Side-chain swaps in a minibinder against a cytochrome c domain-containing protein

The target was a cytochrome c domain-containing protein from Chitinophagaceae.

Target sequence: MAVETVVPCSPNTIELDILATPSIGCNTHTGSIKVRADGNSIFKYRLNGNPYQSSGYFPQLSPGNYTLWAKDKAGCETSQLVSIGAGTPGPKFTAVKNLLMAKCSRCHSGTYPPAGKDWSIDCTVTSGKWLIYNRAVIIGDMPRGGPALSAAEKDIITDWIRDGGLIEN

Starting binder sequence: QEFLSFEEFFDFLRQEFGDDFSEQLDEMENLFEEAGDDIDEDYLYELFDYFLEQAQDHFSADSMFKFNKKFSEFLESFRRN

Predicted starting complex, target first:
């Protein structure tokens, strides 16, 4: 009896060299993704659900999350999540973002966040900084249904806003 | 801590922001007046959000801290009624 070996397509064997350039500013589309797949094939690329293209260059991207796909000549695909930011995150913004993700993301992320405020999106955090300050620091009624933020946690938000309340702060 | 009427709150807003945002303030005032008896705390936060979307990137942090203080005084007055 002969043993037949079936070798399935392995998308993890395609290595991607990705350069993501942020869009400078939250209401801009100056970001880009450049990709080159490494392997003994000719590759095509796409973002999200768009058609495949031969070029690995995706210009004029707004801040956001993108699914980058690469497909070789045999039709084997791999994907990787690529984030385009609105700037380089600073340490105080990062601390605020981590706090919001730890304390507020159950209600303010996913498909139907309250008031459309998805704190996983950096530009939503910066545009919402004064709402966050009012509800979580001054009034103290957020997070809703749980303990109010501690004094140290409130200081994280206030310190960020005093530095400018920008992504780079 | 002062308690603020709606008129006092909007007088502050016009004094602090009115040169650049008079149309937005007029819209907010009209929306507040049209809502009448339907005004609740959630509605006040909708107006707060509307103002922030329009104004927060155009004014200094000091002005925005003043806004937050005055809004909180107004909200406190609203809650006591």
């Amino acid at each position: 009896m002969a043993v037949e070996t079936v070798v399935p397509c392995s998308p993890n064997t395609i290595e991607l060299d990705i350069l993501a350039t942020p869009s400078i500013g939250c209401n801009t589309h100056t970001g880009s993704i450049k990709v080159r797949a490494d392997g003994n094939s000719i590759f095509k690329y796409r973002l999200n659900g768009n058609p495949y293209q031969s070029s690995g260059y995706f210009p004029q991207l707004s801040p956001g999350n993108y699914t980058l796909w690469a497909k070789d000549k045999a039709g084997c695909e791999t994907s990787q999540l690529v984030s385009i930011g609105a700037g380089t995150p600073g340490p105080k913004f990062t601390a605020v973002k981590n706090l919001l993700m730890a304390k507020c993301s159950r209600c303010h992320s996913g498909t139907y966040p309250p008031a459309g405020k998805d704190w996983s999106i950096d530009c939503t955090v910066t545009s919402g900084k004064w709402l966050i300050y009012n509800r979580a620091v001054i009034i103290g009624d957020m997070p809703r249904g749980g303990p109010a933020l501690s004094a140290a946690e409130k200081d994280i938000i206030t310190d960020w806003i005093r530095d400018g309340g920008l992504i780079e702060n | 801590q002062e308690f603020l009427s709606f008129e006092e709150f909007f007088d502050f807003l016009r004094q602090e922001f009115g040169d650049d945002f008079s149309e937005q303030l007029d819209e907010m005032e009209n929306l507040f007046e049209e809502a009448g008896d339907d005004i609740d705390e959630d509605y006040l936060y909708e107006l707060f959000d509307y103002f922030l979307e329009q104004a927060q990137d155009h004014f200094s942090a000091d002005s925005m801290f003043k806004f937050n203080k005055k809004f909180s005084e107004f909200l406190e007055s609203f809650r006591r009624n």

All structures and binding outcomes reported here were computed rather than measured.

1. The predicted affinity conferred by M64->Q and N68->Q, both in binder helix 3, trailed that of the starting design, which remained the current lead. M64 had rested against target W130 and N68 against target Y133, but the variant could not be placed on the target with confidence. Replacing methionine with an amide may have cost a nonpolar contact, although neither swap was tested alone.

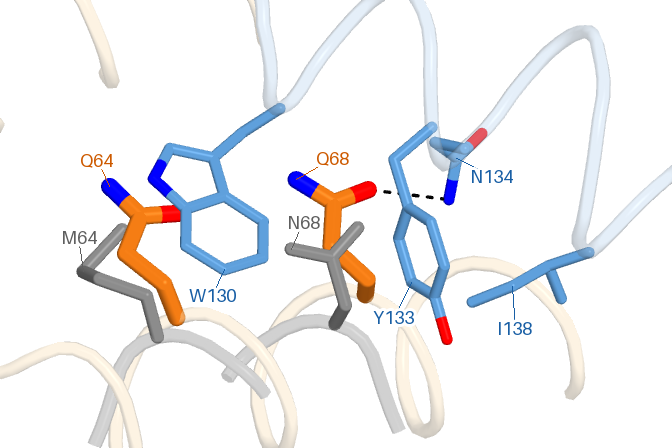
Binder swaps M64->Q and N68->Q beside target W130, Y133, N134 and I138, with old side chains in gray, new ones in orange and target residues in blue. These views use one predicted model apiece and draw its polar contacts as dashes; the text counts only contacts that most of the models share.

2. Following Y45->T and Q56->N in helix 2, together with N68->Y, the modelled complex was about as stable as that of the current lead, and the swaps were dropped. Y45 had contacted target L131, N134 and R135 and hydrogen-bonded to N134, whereas threonine met only R135 and I139. N56 preserved a hydrogen bond to the backbone of target S127. Y68 spread across target W130, Y133, N134 and I138 and bonded to the W130 backbone. Gains and losses may have cancelled.

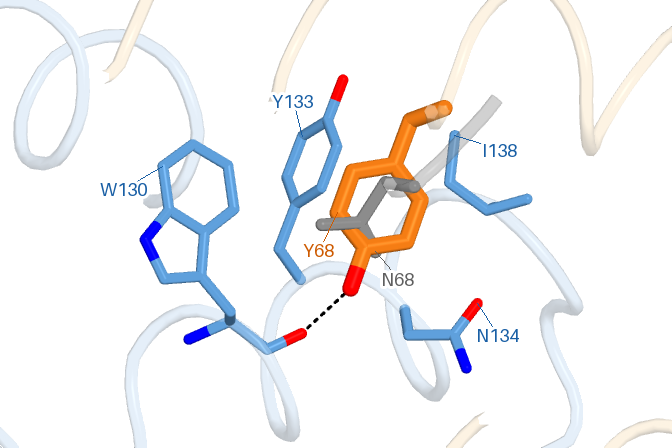
Binder swap N68->Y with target W130, Y133, N134 and I138.

3. The variant with A61->P and L75->N in helix 3 was compared with the current lead. Its predicted binding was judged far better, and it became the lead. Local contacts did not explain this: before and after, position 61 only grazed target W130 and position 75 only grazed target I139. The pose shifted, however. Binder D42 formed a salt bridge with target R144 and replaced E41 as the like charge near target D141, while binder Y45 left N134 and reached I139. The new seating may have underlain the gain, which could not be assigned to either swap.

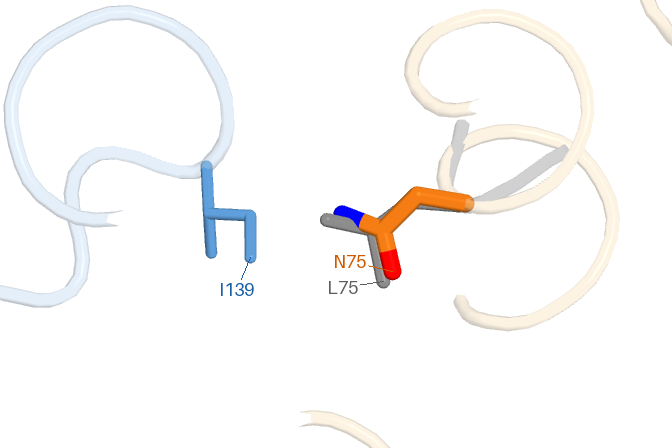
Binder swap L75->N near target I139, with the old binder laid onto the new pose.

4. Against the current lead, the N75->H variant lost on predicted affinity and was set aside. Histidine lay against target I139, which asparagine had hardly reached. Elsewhere, binder D49 gained a salt bridge to target K117 but lost contact with L131, and binder Y45 traded target D141 for L131. These mixed changes offered no clear cause.

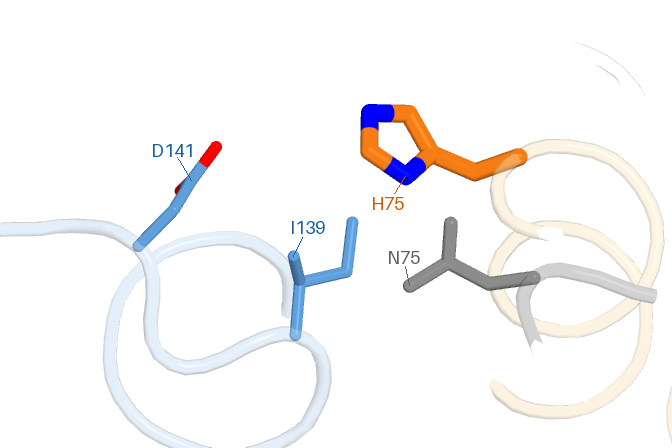
Binder swap N75->H with target I139 and D141.

5. In this model, Y45->N appeared to leave the binder far worse at binding the target, so the current lead stood. Tyrosine had lain against target R135, I139 and D141. Asparagine kept the first two contacts and hydrogen-bonded to D141. That bond apparently did not compensate for placing a small amide against isoleucine and the hydrocarbon stem of arginine.

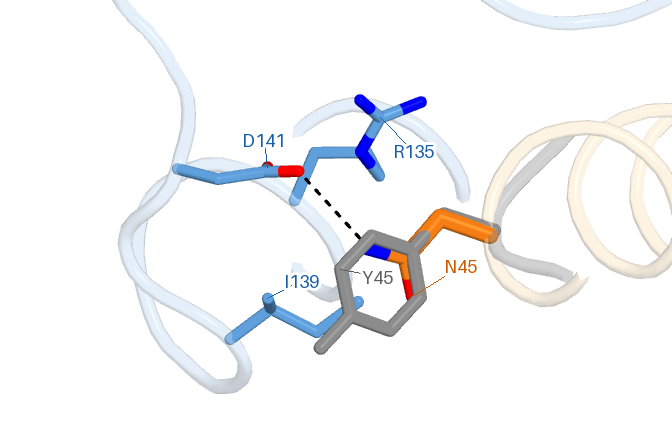
Binder swap Y45->N with target R135, I139 and D141.

6. The predicted affinity conferred by N68->I exceeded that of the current lead, and the swap was carried forward. Asparagine had touched target W130, Y133 and I138, and isoleucine added N134. Binder L52 and P61 also settled against W130, although binder F71 lost target I139. A branched hydrocarbon probably suited this largely aromatic and aliphatic patch better than an amide, which is costly to remove from water.

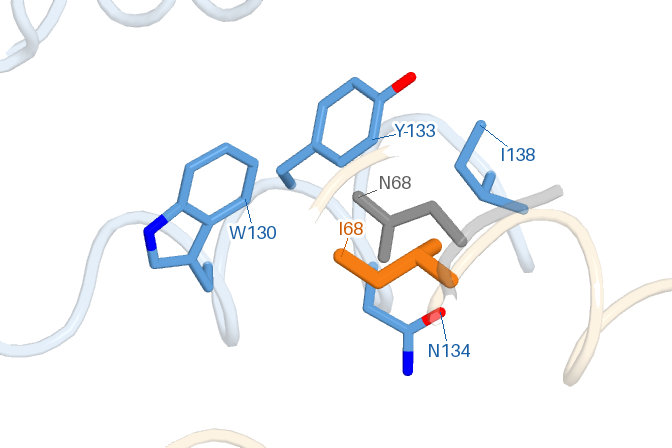
Binder swap N68->I with target W130, Y133, N134 and I138.

7. Following E46->A and Q56->S in helix 2, the modelled complex was far less stable than that of the current lead, and both swaps were discarded. Position 46 only brushed target R135 in either form. Q56 had hydrogen-bonded to the target S127 backbone and leaned on W130, while serine scarcely reached either. Its short reach was a plausible cause, though losing negative charge near R135 may have contributed.

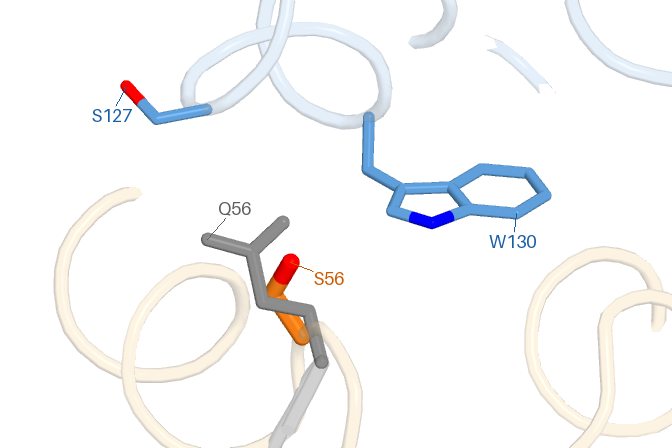
Binder swap Q56->S with target S127 and W130.

8. The N75->H swap was tried again, now alongside I68. Its predicted binding was judged far worse than that of the current lead, and asparagine stayed. Neither side chain held a consistent contact with the target, so the contacts left the loss unexplained.

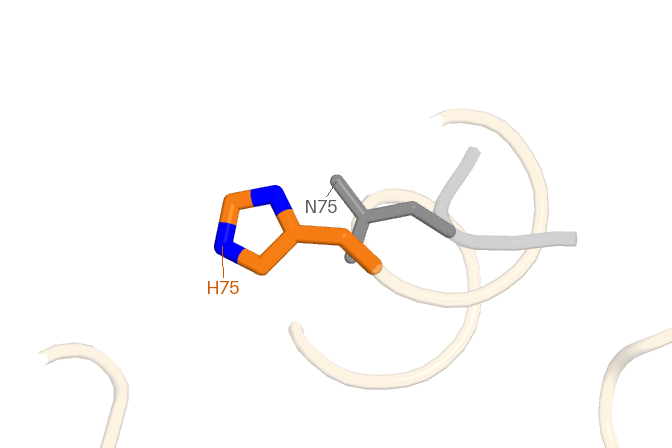
Binder swap N75->H, with no target residue close enough to be drawn.

9. Against the current lead, the variant with E46->R and L52->S in helix 2 lost heavily on predicted affinity and was not kept. No reliable binding pose emerged. L52 had been seated against target W130, L131 and N134, and serine would offer little nonpolar surface there. R46 would also bring a positive charge near target R135. Either swap could have been responsible.

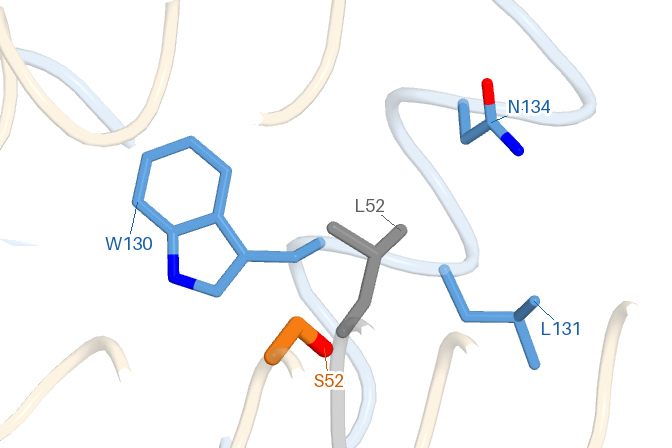
Binder swap L52->S with target W130, L131 and N134.

10. In this model, Y45->L, L52->I and D57->E, all in helix 2, appeared to leave the binder better at binding the target, and the variant became the current lead. L45 retained target R135 and I139 but no longer touched D141. I52 kept leucine's contacts with target W130, L131 and N134, and position 57 had no lasting target contact in either form. Aliphatic side chains may have fitted these surfaces more closely, but no new contact accounted for the gain and no swap was isolated.

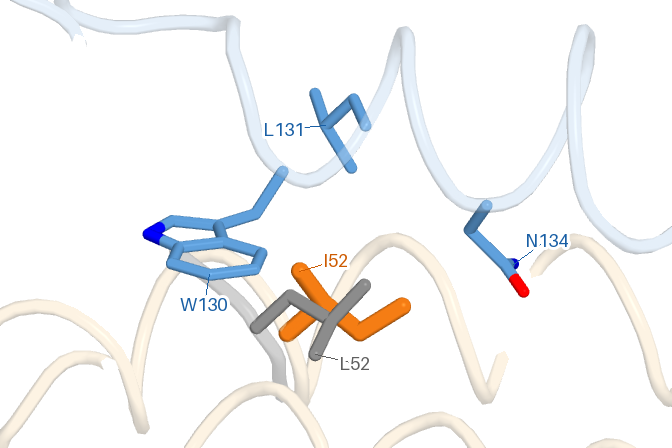
Binder swap L52->I with target W130, L131 and N134.

11. The predicted affinity conferred by F65->Q in helix 3 trailed that of the current lead, so phenylalanine was retained. Its ring had spanned two target helices, touching W130 and Y133 on one and I161 and R162 on the other. Glutamine kept only the first pair, suggesting that a broad nonpolar side chain was needed to bridge them.

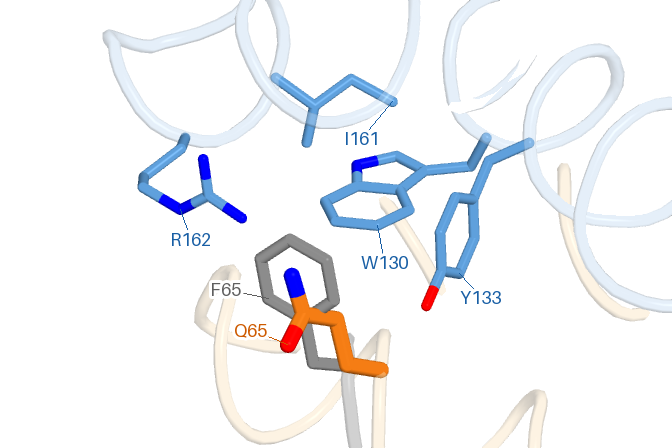
Binder swap F65->Q with target W130, Y133, I161 and R162.

12. Following M64->Q and F65->K, the complex was predicted to be far less stable, and the current lead was unchanged. The variant's position on the target was uncertain. Both original residues had covered target W130, and lysine would put a positive charge near target R162. The result was consistent with steps 1 and 11, without separating the two swaps.

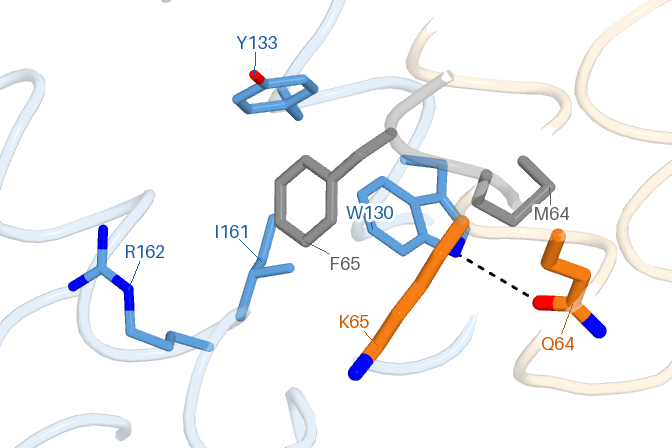
Binder swaps F65->K and M64->Q with target W130, Y133, I161 and R162.

13. The variant with F71->M and N75->H in helix 3 was compared with the current lead. Its predicted binding was judged better, and both swaps were carried forward. Position 71 made no sustained target contact before or after, while H75 lay against target I139, which N75 had only skimmed. The same contact had accompanied a loss in step 4, so histidine could not simply be credited. Its effect may have depended on M71, one helical turn away, or on the swaps from step 10.

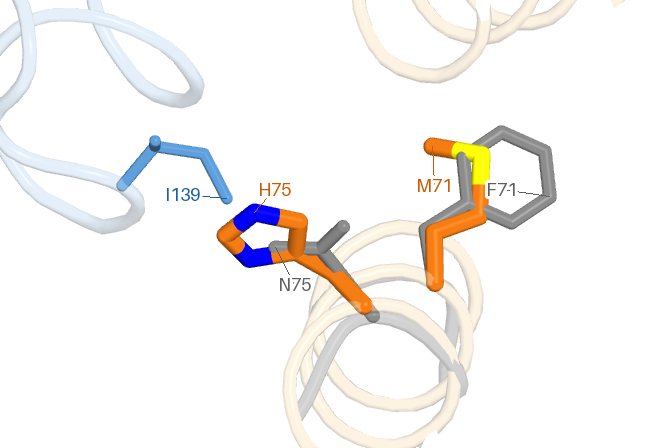
Binder swaps N75->H and F71->M near target I139.

14. Against the current lead, the variant with L45->A and I52->M lost by a wide margin on predicted affinity and was dropped. Alanine gave up target I139 and hardly reached R135. Methionine kept target L131 and N134 but lost W130. Helix 3 also loosened, with binder P61, F65 and I68 losing target W130, I161 and I138, respectively. The two helix 2 positions may therefore have helped seat both helices.

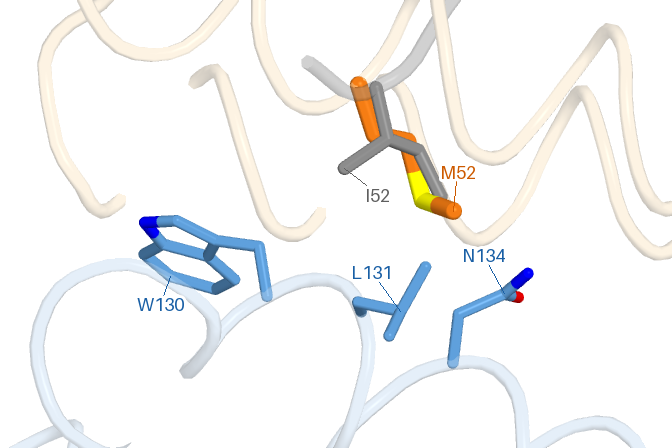
Binder swap I52->M with target W130, L131 and N134.

15. In this model, E46->S, D49->Y and H75->R appeared to leave the binder worse at binding the target than the current lead, and none was kept. In helix 2, S46 reached target P113, and Y49 met P113 and P114 while retaining L131. However, the salt bridges from binder D49 to target R135 and from binder E53 to target K117 disappeared, and R75 largely withdrew from target I139. The new proline contacts apparently did not offset these losses.

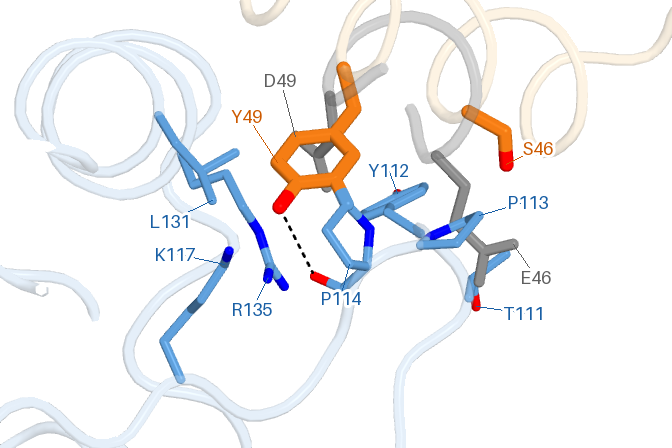
Binder swaps D49->Y and E46->S with target residues including P113, P114, K117, L131 and R135.

16. The predicted affinity conferred by M64->F and I68->L trailed that of the current lead, which was retained. F64 contacted target W130 as methionine had. L68 kept target W130, Y133 and I138 but lost N134, and binder P61 came away from W130. Both swaps preserved nonpolar character, so shape probably mattered at one or both positions.

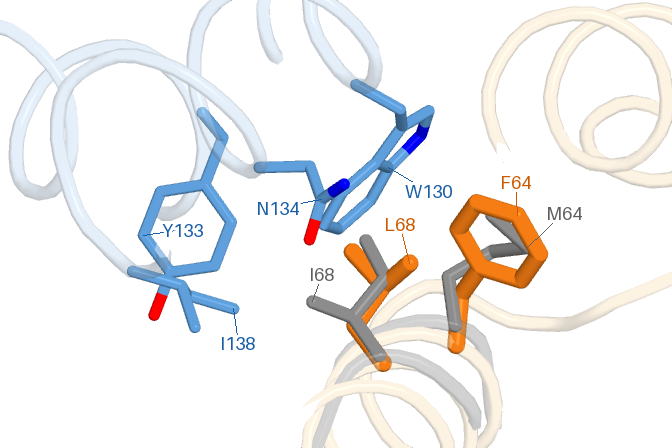
Binder swaps I68->L and M64->F with target W130, Y133, N134 and I138.

17. Following L45->Y, E46->K and D49->S, the modelled complex was far less stable than that of the current lead, and the swaps were discarded. Y45 touched target R135 and I139 as leucine had, but K46 made no persistent contact, and S49 lost the R135 salt bridge and nearly all contact with target L131. Binder I68 and H75 also lost target I138 and I139, respectively. As in step 15, removing acidic residues near R135 was a plausible but unisolated cause.

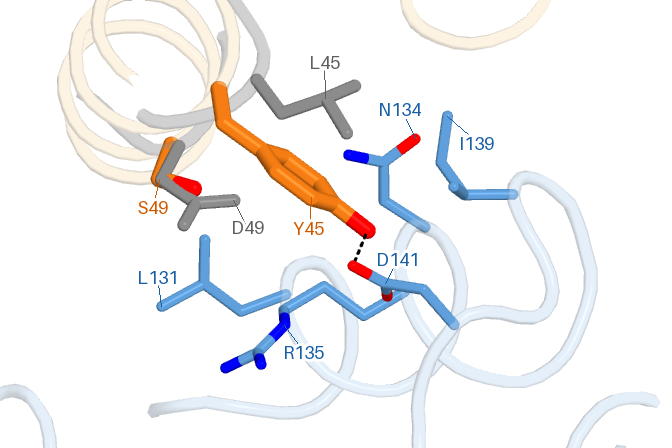
Binder swaps L45->Y and D49->S with target L131, N134, R135, I139 and D141.

The best design overall came from step 13 and carried Y45->L, L52->I, D57->E, A61->P, N68->I, F71->M and L75->H relative to the start. It was predicted to bind far better than the starting design, and its interface was modelled with confidence.

Final binder sequence: QEFLSFEEFFDFLRQEFGDDFSEQLDEMENLFEEAGDDIDEDYLLELFDYFIEQAQEHFSPDSMFKFIKKMSEFHESFRRN

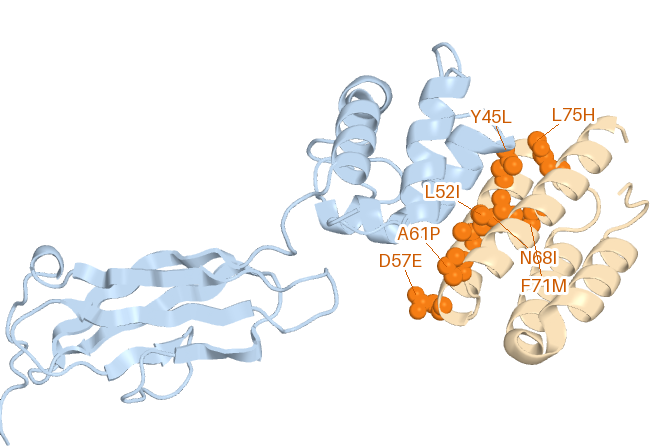
The whole final complex, with the target in pale blue, the binder in pale orange and side chains that differ from the start as orange spheres.

For this target, the predictions favored a nonpolar binder face centered on target W130, with polar partners at its edges. In helix 3, this meant methionine at 64 against W130, an aromatic ring at 65 reaching I161 and R162, and isoleucine at 68 across W130, Y133, N134 and I138. In helix 2, it meant leucine at 45 against R135 and I139, and isoleucine at 52 against W130, L131 and N134. At the edges, the favored design paired binder D49 with target R135 and binder E53 with target K117, while binder Q56 reached the target S127 backbone. P61 and H75 added contacts with target W130 and I139, but neither was shown to help alone, and the result with histidine varied with its background.

The predictions disfavored asparagine at 45 and glutamine at 65. On evidence from combined swaps, they also argued against alanine at 45, polar residues at 52 or 64, serine at 56, and removing the acidic residues at 46 and 49. An extra contact or hydrogen bond did not by itself ensure better predicted binding.